Fitting a minibinder to bis(5'-adenosyl)-triphosphatase

This site on a eukaryotic bis(5'-adenosyl)-triphosphatase poses a mixed chemical problem. Hydrophobic side chains lie among arginines and exposed backbone groups, so a binder must cover greasy surface while satisfying the polar atoms beside it. All structures and binding effects described here are inferred by computation, not observed.

Target sequence: MTGFAFGKWPIPLSEVFFVRPLTWALVNYKPVVPGHVLVTTRRVVAHLADLTDEEAQELMTTLRTVSHAVQKHYGATALTVSLQDGVHAGQTVPHIHFHILPRRAGDFGNNDDVYPAIDASEAEHPAGEKKSVRADNEERKPRTEEDMAAEAETLRTLFSPWRQDA

The starting binder has 74 residues and meets the target mainly through two strands and a helix. Its sequence is: NNEEDYRVVQVELEFKGKKYYFSFPLPKSEKKVSREDVKENVEFYFEFSEDYKDFSKEDFEEFFEQLNEEVKKQ

The predicted pose of the binder on its target:
């Protein structure tokens, strides 16, 4: 089976919606809000300090491009962009990645309530290095492969110079 | 880890003055990344590549063959 590596975890090509020489983006297993996606590097490195200059530059450009597209597509008026660098910041996948969340007025009663939800989403990702800690978030269900593939297919169309018909 | 442990085969390729990274998740039950897996990755990448407009058919084929050679080296 062909895929991209997120940490050691195989991400099927059907879940990938944007790719550049050094960076890429994938849909999320347990999104916190509609359009919660991940942006990461092709090279499996855990920390911001591990990036080369080229990787850091491209990662920011990819982050900007992807975040703009998903904000527009999901009708959002703001963005939360989060990096958890290291296990004590909540990183469970030892592979640098940004969470992108399209935000709207009233999506959380308190805007700061999004951060525990991001922590829960990160902790429950299949690519994460597992602890023997049970996730107790019964309110958000994991997405099916079909749902993730459908979202990725839709998101691919947002970056039209690189075609969806190839 | 439900079904299979993975290792990652990572390769760097420089082609026409630009660096590319490919990372292939490989089940530990398999010894090498196949040419078919490489082909799928390359074809998928070029669906999204900014370089799409500048690559001839010969460029795609050369890229694929060079990437396969790098993968063989591991």
């Amino acid at each position: 089976m062909t895929g991209f590596a997120f940490g050691k975890w195989p991400i099927p090509l059907s879940e990938v919606f944007f790719v550049r020489p050094l960076t890429w983006a994938l849909v999320n297993y347990k999104p916190v809000v509609p359009g919660h996606v991940l942006v990461t590097t092709r090279r499996v490195v855990a920390h911001l300090a591990d990036l080369t200059d080229e990787e850091a530059q491209e990662l920011m450009t990819t982050l900007r491009t992807v975040s703009h597209a998903v904000q527009k597509h999901y009708g959002a008026t703001a963005l939360t962009v989060s990096l958890q660098d290291g296990v004590h910041a909540g990183q469970t996948v030892p592979h640098i990645h940004f969470h992108i969340l399209p935000r709207r007025a009233g999506d959380f009663g308190n805007n700061d309530d999004v951060y525990p939800a991001i922590d829960a989403s990160e902790a429950e990702h299949p690519a994460g290095e597992k602890k023997s800690v049970r996730a107790d978030n019964e309110e958000r269900k994991p997405r099916t492969e079909e749902d993730m593939a459908a979202e990725a297919e839709t998101l691919r169309t947002l970056f039209s110079p690189w075609r969806q018909d190839a | 880890n439900n079904e299979e442990d993975y290792r990652v085969v990572q390769v760097e390729l420089e082609f026409k003055g630009k660096k590319y990274y490919f990372s292939f998740p490989l089940p530990k039950s398999e010894k090498k990344v196949s040419r078919e897996d490489v082909k799928e990755n390359v074809e998928f990448y070029f669906e999204f590549s900014e370089d799409y407009k500048d690559f001839s058919k010969e460029d795609f084929e050369e890229f694929f063959e060079q990437l396969n050679e790098e993968v063989k080296k591991q």

Each design adds a mutation to the template, meaning the best binder so far, and is compared with it. Mutations always refer to the binder.

The first design makes S23T in the second strand, where the serine hydrogen-bonds to the backbone of target Arg42. In this binder, S23T is predicted to reduce binding. The threonine bonds to the backbone of target Ala5 instead, while binder Phe22 comes against Arg42. The added methyl group may keep the hydroxyl from its original partner.

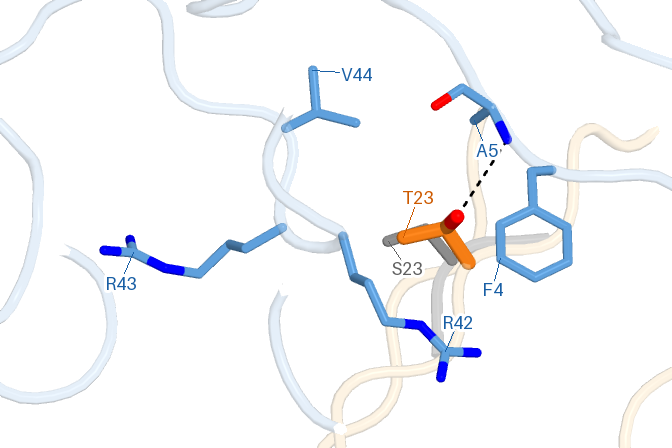
S23T near target Ala5 and Arg42, with the old side chain in gray, the new one in orange and target residues in blue. Throughout, dashed lines are the polar contacts of just the one model drawn; some don't hold up in repeat predictions, and the text doesn't count them.

Further along that strand, P25V replaces a proline resting on target Phe4, Ala5 and Pro10. The modelled grip of the P25V variant loosens. Valine keeps Ala5 and Pro10 but trades Phe4 for Trp9. Although it is also hydrophobic, it probably cannot reproduce the compact shape and backbone constraint of the proline ring.

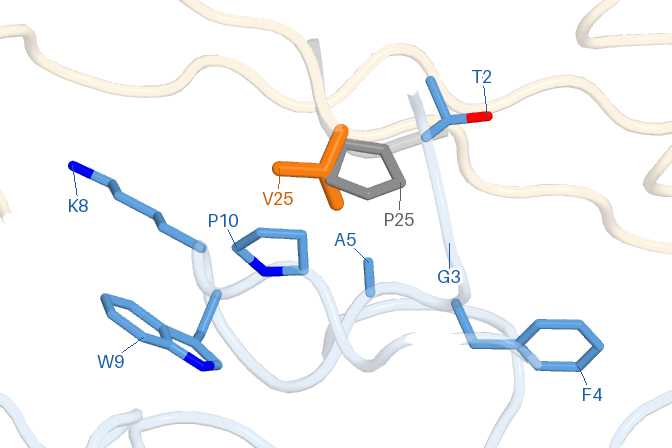
P25V among target Phe4, Ala5, Trp9 and Pro10.

F22M changes a second-strand phenylalanine that only grazes target Arg42. It likely makes the design a looser binder than the template. Methionine lies more fully against Arg42, and binder Glu47 replaces Glu50 at target Trp162. These contacts do not explain the loss, though the aromatic ring may support the binder's own fold.

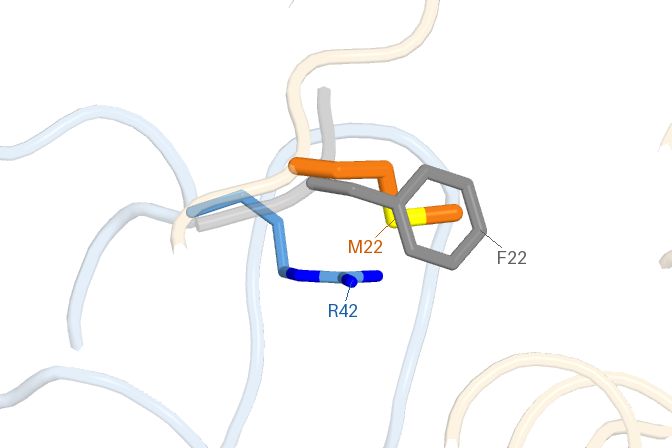
F22M beside target Arg42.

S49E alters the loop after the binder's helix, where the serine has only marginal contact with target Trp162. With S49E, the binder is predicted to hold the target less firmly. Glutamate gets no better purchase on Trp162, and binder Phe48 gains contact with target Phe18. Nothing in these contacts accounts for the decline.

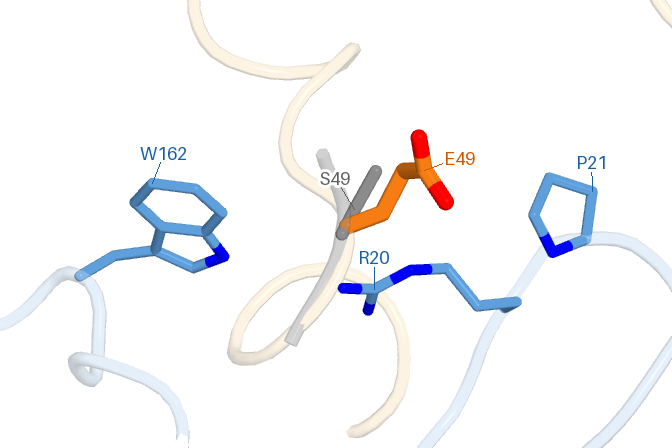
S49E near target Arg20, Pro21 and Trp162.

S23I returns to the serine bonded to the backbone of target Arg42. If the binder takes on S23I, its engagement will likely be severely impaired. No reliable bound arrangement emerges, so new contacts cannot be read. Isoleucine is bulkier and has no hydroxyl, which plausibly both crowds the site and leaves a backbone group unsatisfied.

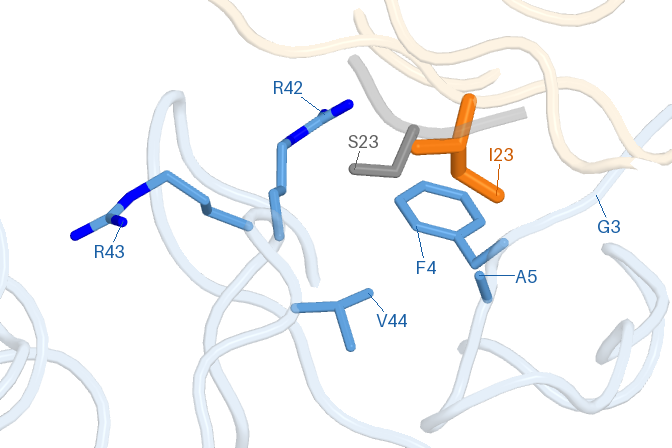
S23I near target Phe4, Ala5 and Arg42.

P25R puts a long, positive side chain where proline meets target Phe4, Ala5 and Pro10. When you put P25R into the binder, predicted affinity falls steeply. The model cannot place this variant on the target with confidence. A flexible, charged group is probably a poor match for this small nonpolar patch.

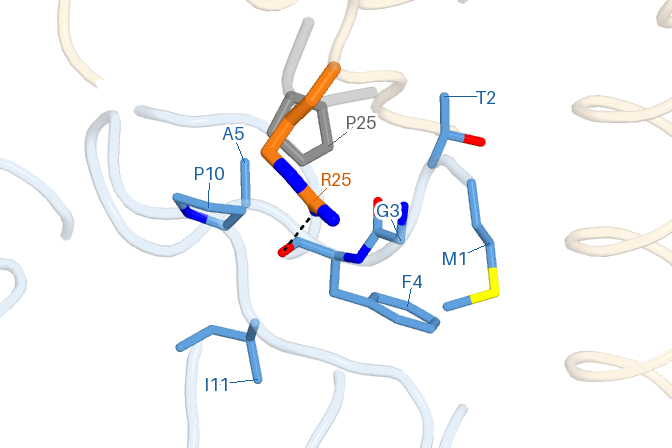
P25R near target Phe4, Ala5 and Pro10.

In the binder's helix, F44L shrinks a side chain that sits among target Phe4, Leu13, Val16 and Val19. F44L reduces computed binding. Leucine still touches Phe4, Leu13 and Val16 but no longer reaches Val19. It likely fills this hydrophobic hollow less completely than the flat phenyl ring.

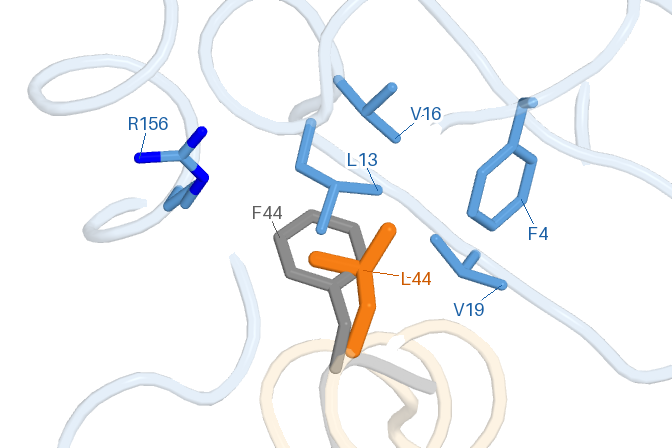
F44L among target Phe4, Leu13, Val16 and Val19.

Y21K changes a second-strand tyrosine that lies against target Arg42 and Arg43, while its backbone hydrogen-bonds to Arg42 and to the backbone of target Pro21. The variant's predicted grip loosens greatly. The backbone bonds survive, and lysine touches target Leu22 and forms a salt bridge with target Glu55. However, it stops covering Arg42 and brings a positive charge close to Arg43. The lost ring and the repulsion probably outweigh the salt bridge.

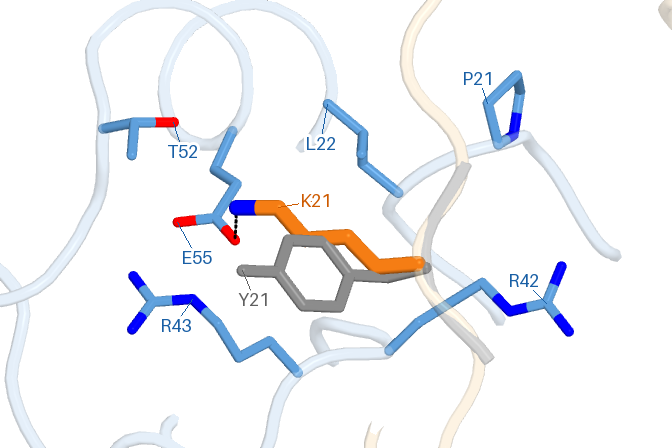
Y21K near target Leu22, Arg42, Arg43 and Glu55.

Y21W gives the same position a larger ring system in place of the tyrosine on target Arg42 and Arg43. It likely makes the design a tighter binder than the template. Tryptophan retains the backbone bonds and contact with both arginines. Elsewhere, binder Asp37 settles against target Thr2, and binder Glu50 leaves target Trp162. The broad, electron-rich indole plausibly offers arginine a better surface to lie on. Y21W is carried forward into the template.

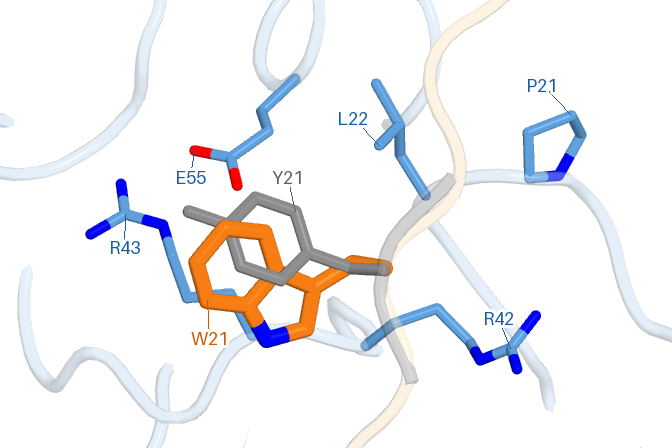
Y21W near target Pro21, Arg42 and Arg43.

P25E introduces a negative charge at the proline, which in this template contacts target Gly3, Phe4, Ala5 and Pro10. With P25E, the binder is expected to hold the target far less firmly. The prediction yields no trustworthy complex. Since arginine fares similarly, the patch seems to disfavor a charged replacement of either sign.

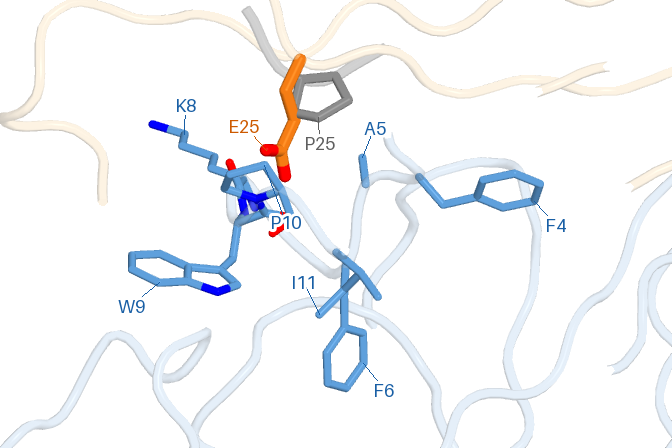
P25E overlaid on the template's pose, near target Phe4, Ala5 and Pro10.

W21D swaps the tryptophan lying on target Arg42 and Arg43 for a short acid. If the binder takes on W21D, its engagement will likely be impaired. Aspartate keeps the backbone bonds and touches target Leu22, but it forms no salt bridge with the arginines and sits near the like charge of target Glu55. With both charges nearby, this spot appears better served by a neutral aromatic face.

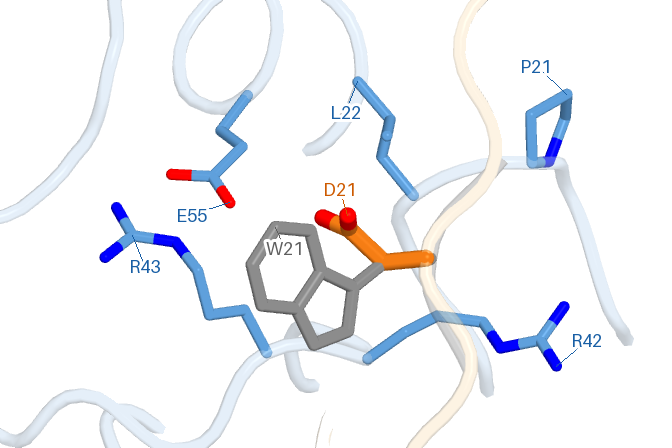
W21D near target Leu22, Arg42, Arg43 and Glu55.

D37E lengthens an acidic side chain of the binder's helix that rests against target Thr2. When you put D37E into the binder, predicted affinity holds about level. Glutamate makes the same contact, and binder Glu40 gains a hydrogen bond to Thr2. The end of the target chain may be accommodating enough to accept either length. The template keeps its aspartate.

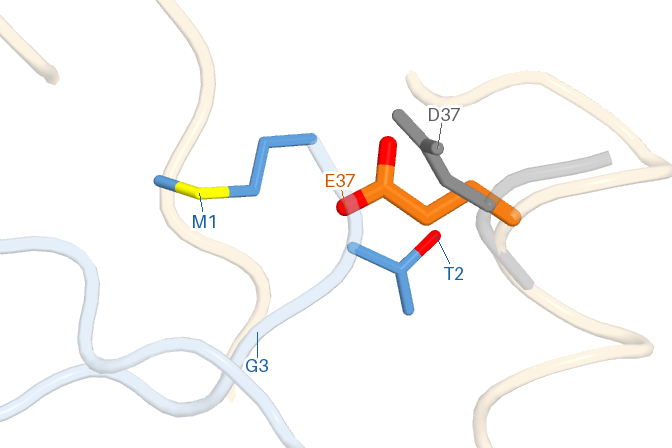
D37E beside target Met1, Thr2 and Gly3.

D37S shortens that same contact with target Thr2 and removes its charge. In this binder, D37S does not appreciably alter computed binding. Serine hydrogen-bonds to Thr2, as does binder Glu40. Neither charge nor length seems to matter much among these polar residues, and the template again stays as it is.

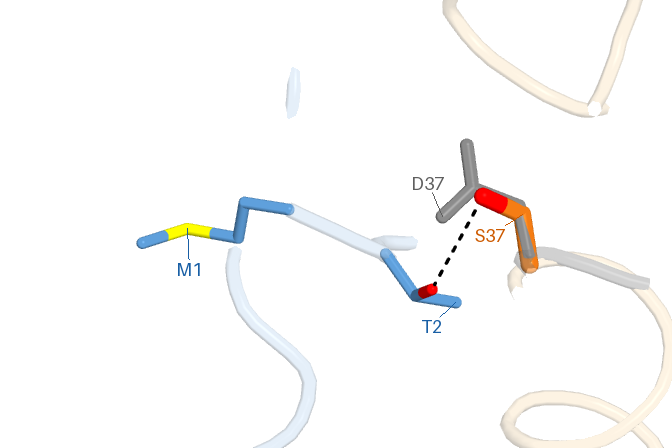
D37S beside target Met1 and Thr2.

F44W enlarges the helix residue nestled among target Phe4, Leu13, Val16 and Val19. The modelled grip of the F44W variant loosens. Tryptophan touches the same residues, so the contacts alone give no explanation. Taken with leucine, the result suggests a hollow sized for phenylalanine, where a bigger ring fits awkwardly.

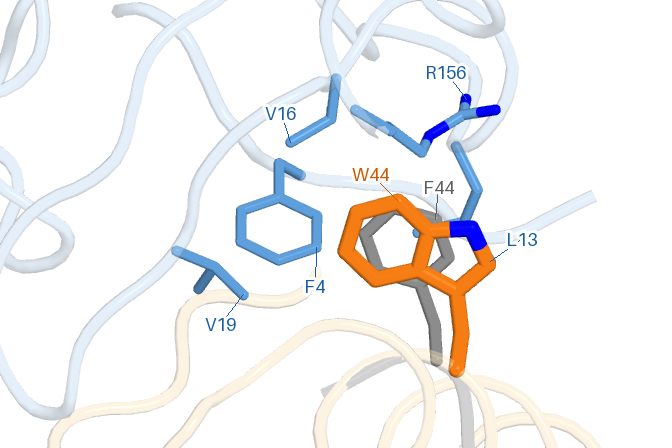
F44W among target Phe4, Leu13, Val16 and Val19.

S23Y puts an aromatic ring and hydroxyl in place of the serine bonded to the backbone of target Arg42. It likely makes the design a much looser binder than the template. No dependable binding mode is found. Tyrosine carries its hydroxyl much farther out, and together with threonine and isoleucine it suggests there is little room beyond a serine.

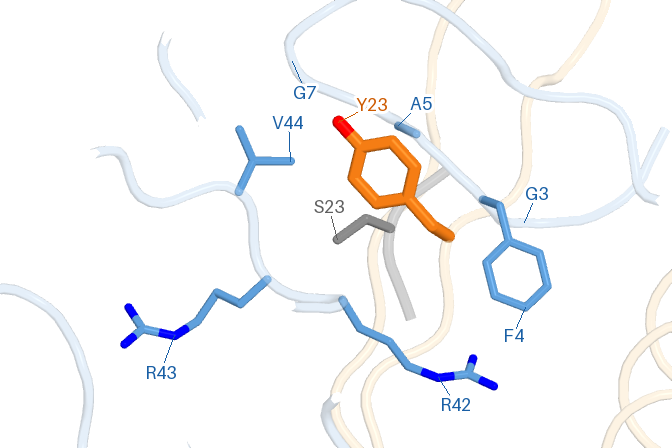
S23Y near target Phe4, Ala5 and Arg42.

Y45I replaces a helix tyrosine that spans target Val19, Arg20 and Pro21. With Y45I, the binder is predicted to hold the target more firmly. Isoleucine keeps Val19, gives up Arg20 and Pro21, and reaches target Phe4. Binder Phe44 shifts from Val19 to target Arg156, while binder Lys18 leaves Pro21. The backbone of binder Glu47 now bonds to target Arg163, and binder Glu50 regains target Trp162. A compact aliphatic side chain may let the helix seat better on the hydrophobic surface. Y45I joins Y21W in the template.

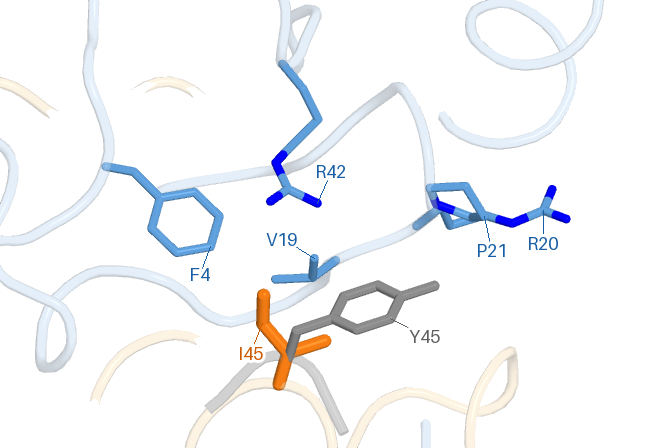
Y45I near target Phe4, Val19, Arg20 and Pro21.

K19Q removes the charge from a second-strand lysine that just brushes target Pro21 and Leu22. If the binder takes on K19Q, its engagement will likely be impaired. Glutamine is equally peripheral, and the distant bond between binder Glu47 and target Arg163 disappears. The local contacts do not explain this, although lysine might feel a longer-range attraction to target Glu54.

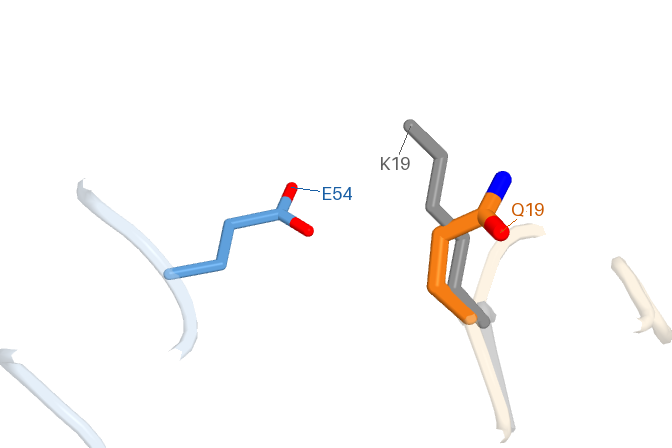
K19Q near target Glu54.

P25V is now made in the template carrying Y21W and Y45I, where the proline covers target Gly3, Phe4, Ala5 and Pro10. When you put P25V into this binder, predicted affinity falls. Valine touches Ala5, Lys8 and Pro10 but loses Gly3 and Phe4. Binder Tyr6 also leaves Lys8 and Pro10, and binder Val8 leaves Ala5. Valine misses Phe4 in both backgrounds, which supports the idea that proline's shape matters.

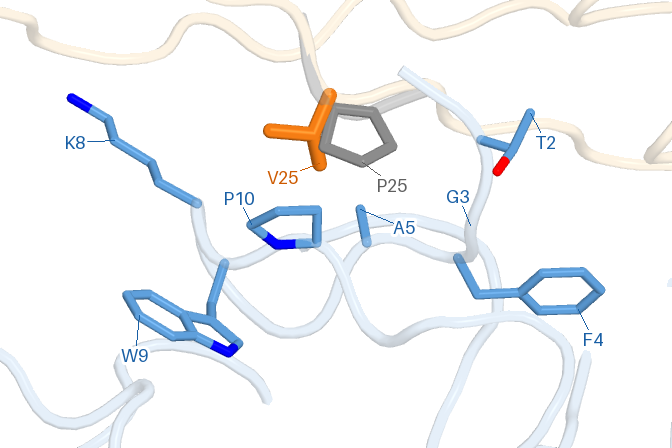
P25V among target Gly3, Phe4, Ala5, Lys8 and Pro10.

The best design overall carries Y21W and Y45I. It is predicted to bind far better than the starting binder, and its interface is modelled with confidence. Its sequence is: NNEEDYRVVQVELEFKGKKYWFSFPLPKSEKKVSREDVKENVEFIFEFSEDYKDFSKEDFEEFFEQLNEEVKKQ

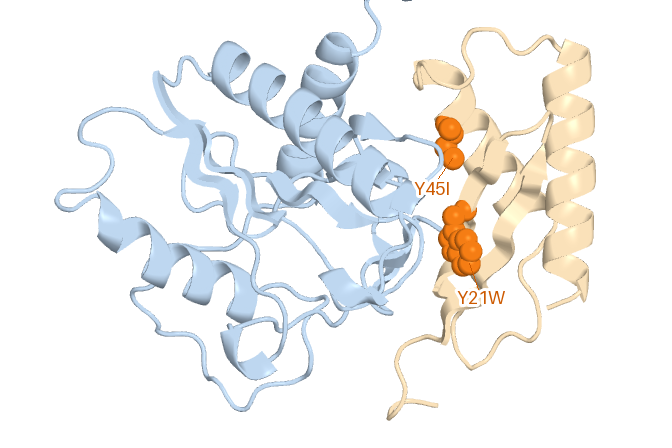
The final complex, with the target in pale blue, the binder in pale orange and the side chains changed by Y21W and Y45I as orange spheres.

The predictions favor a binder whose second strand meets this target with three distinct side chains. Position 21 wants a broad aromatic, best tryptophan among those tried, against target Arg42 and Arg43. Position 23 wants a small serine that bonds to the Arg42 backbone, and position 25 wants proline against target Phe4, Ala5 and Pro10.

On the helix, they favor phenylalanine at position 44 beside target Leu13 and Val16, and isoleucine at position 45 against target Phe4 and Val19. Binder Phe48 extends this hydrophobic contact to target Phe17 and Phe18, and binder Asp51 forms a salt bridge with target Arg20, though neither is tested by mutation. Position 37 tolerates aspartate, glutamate or serine.

The predictions argue against charge at binder positions 21 and 25, added bulk at 23, and a smaller or larger side chain at 44. They also favor keeping binder Lys19, Phe22 and Ser49, where replacement is computed to weaken binding even though the original residues had little contact with the target when changed.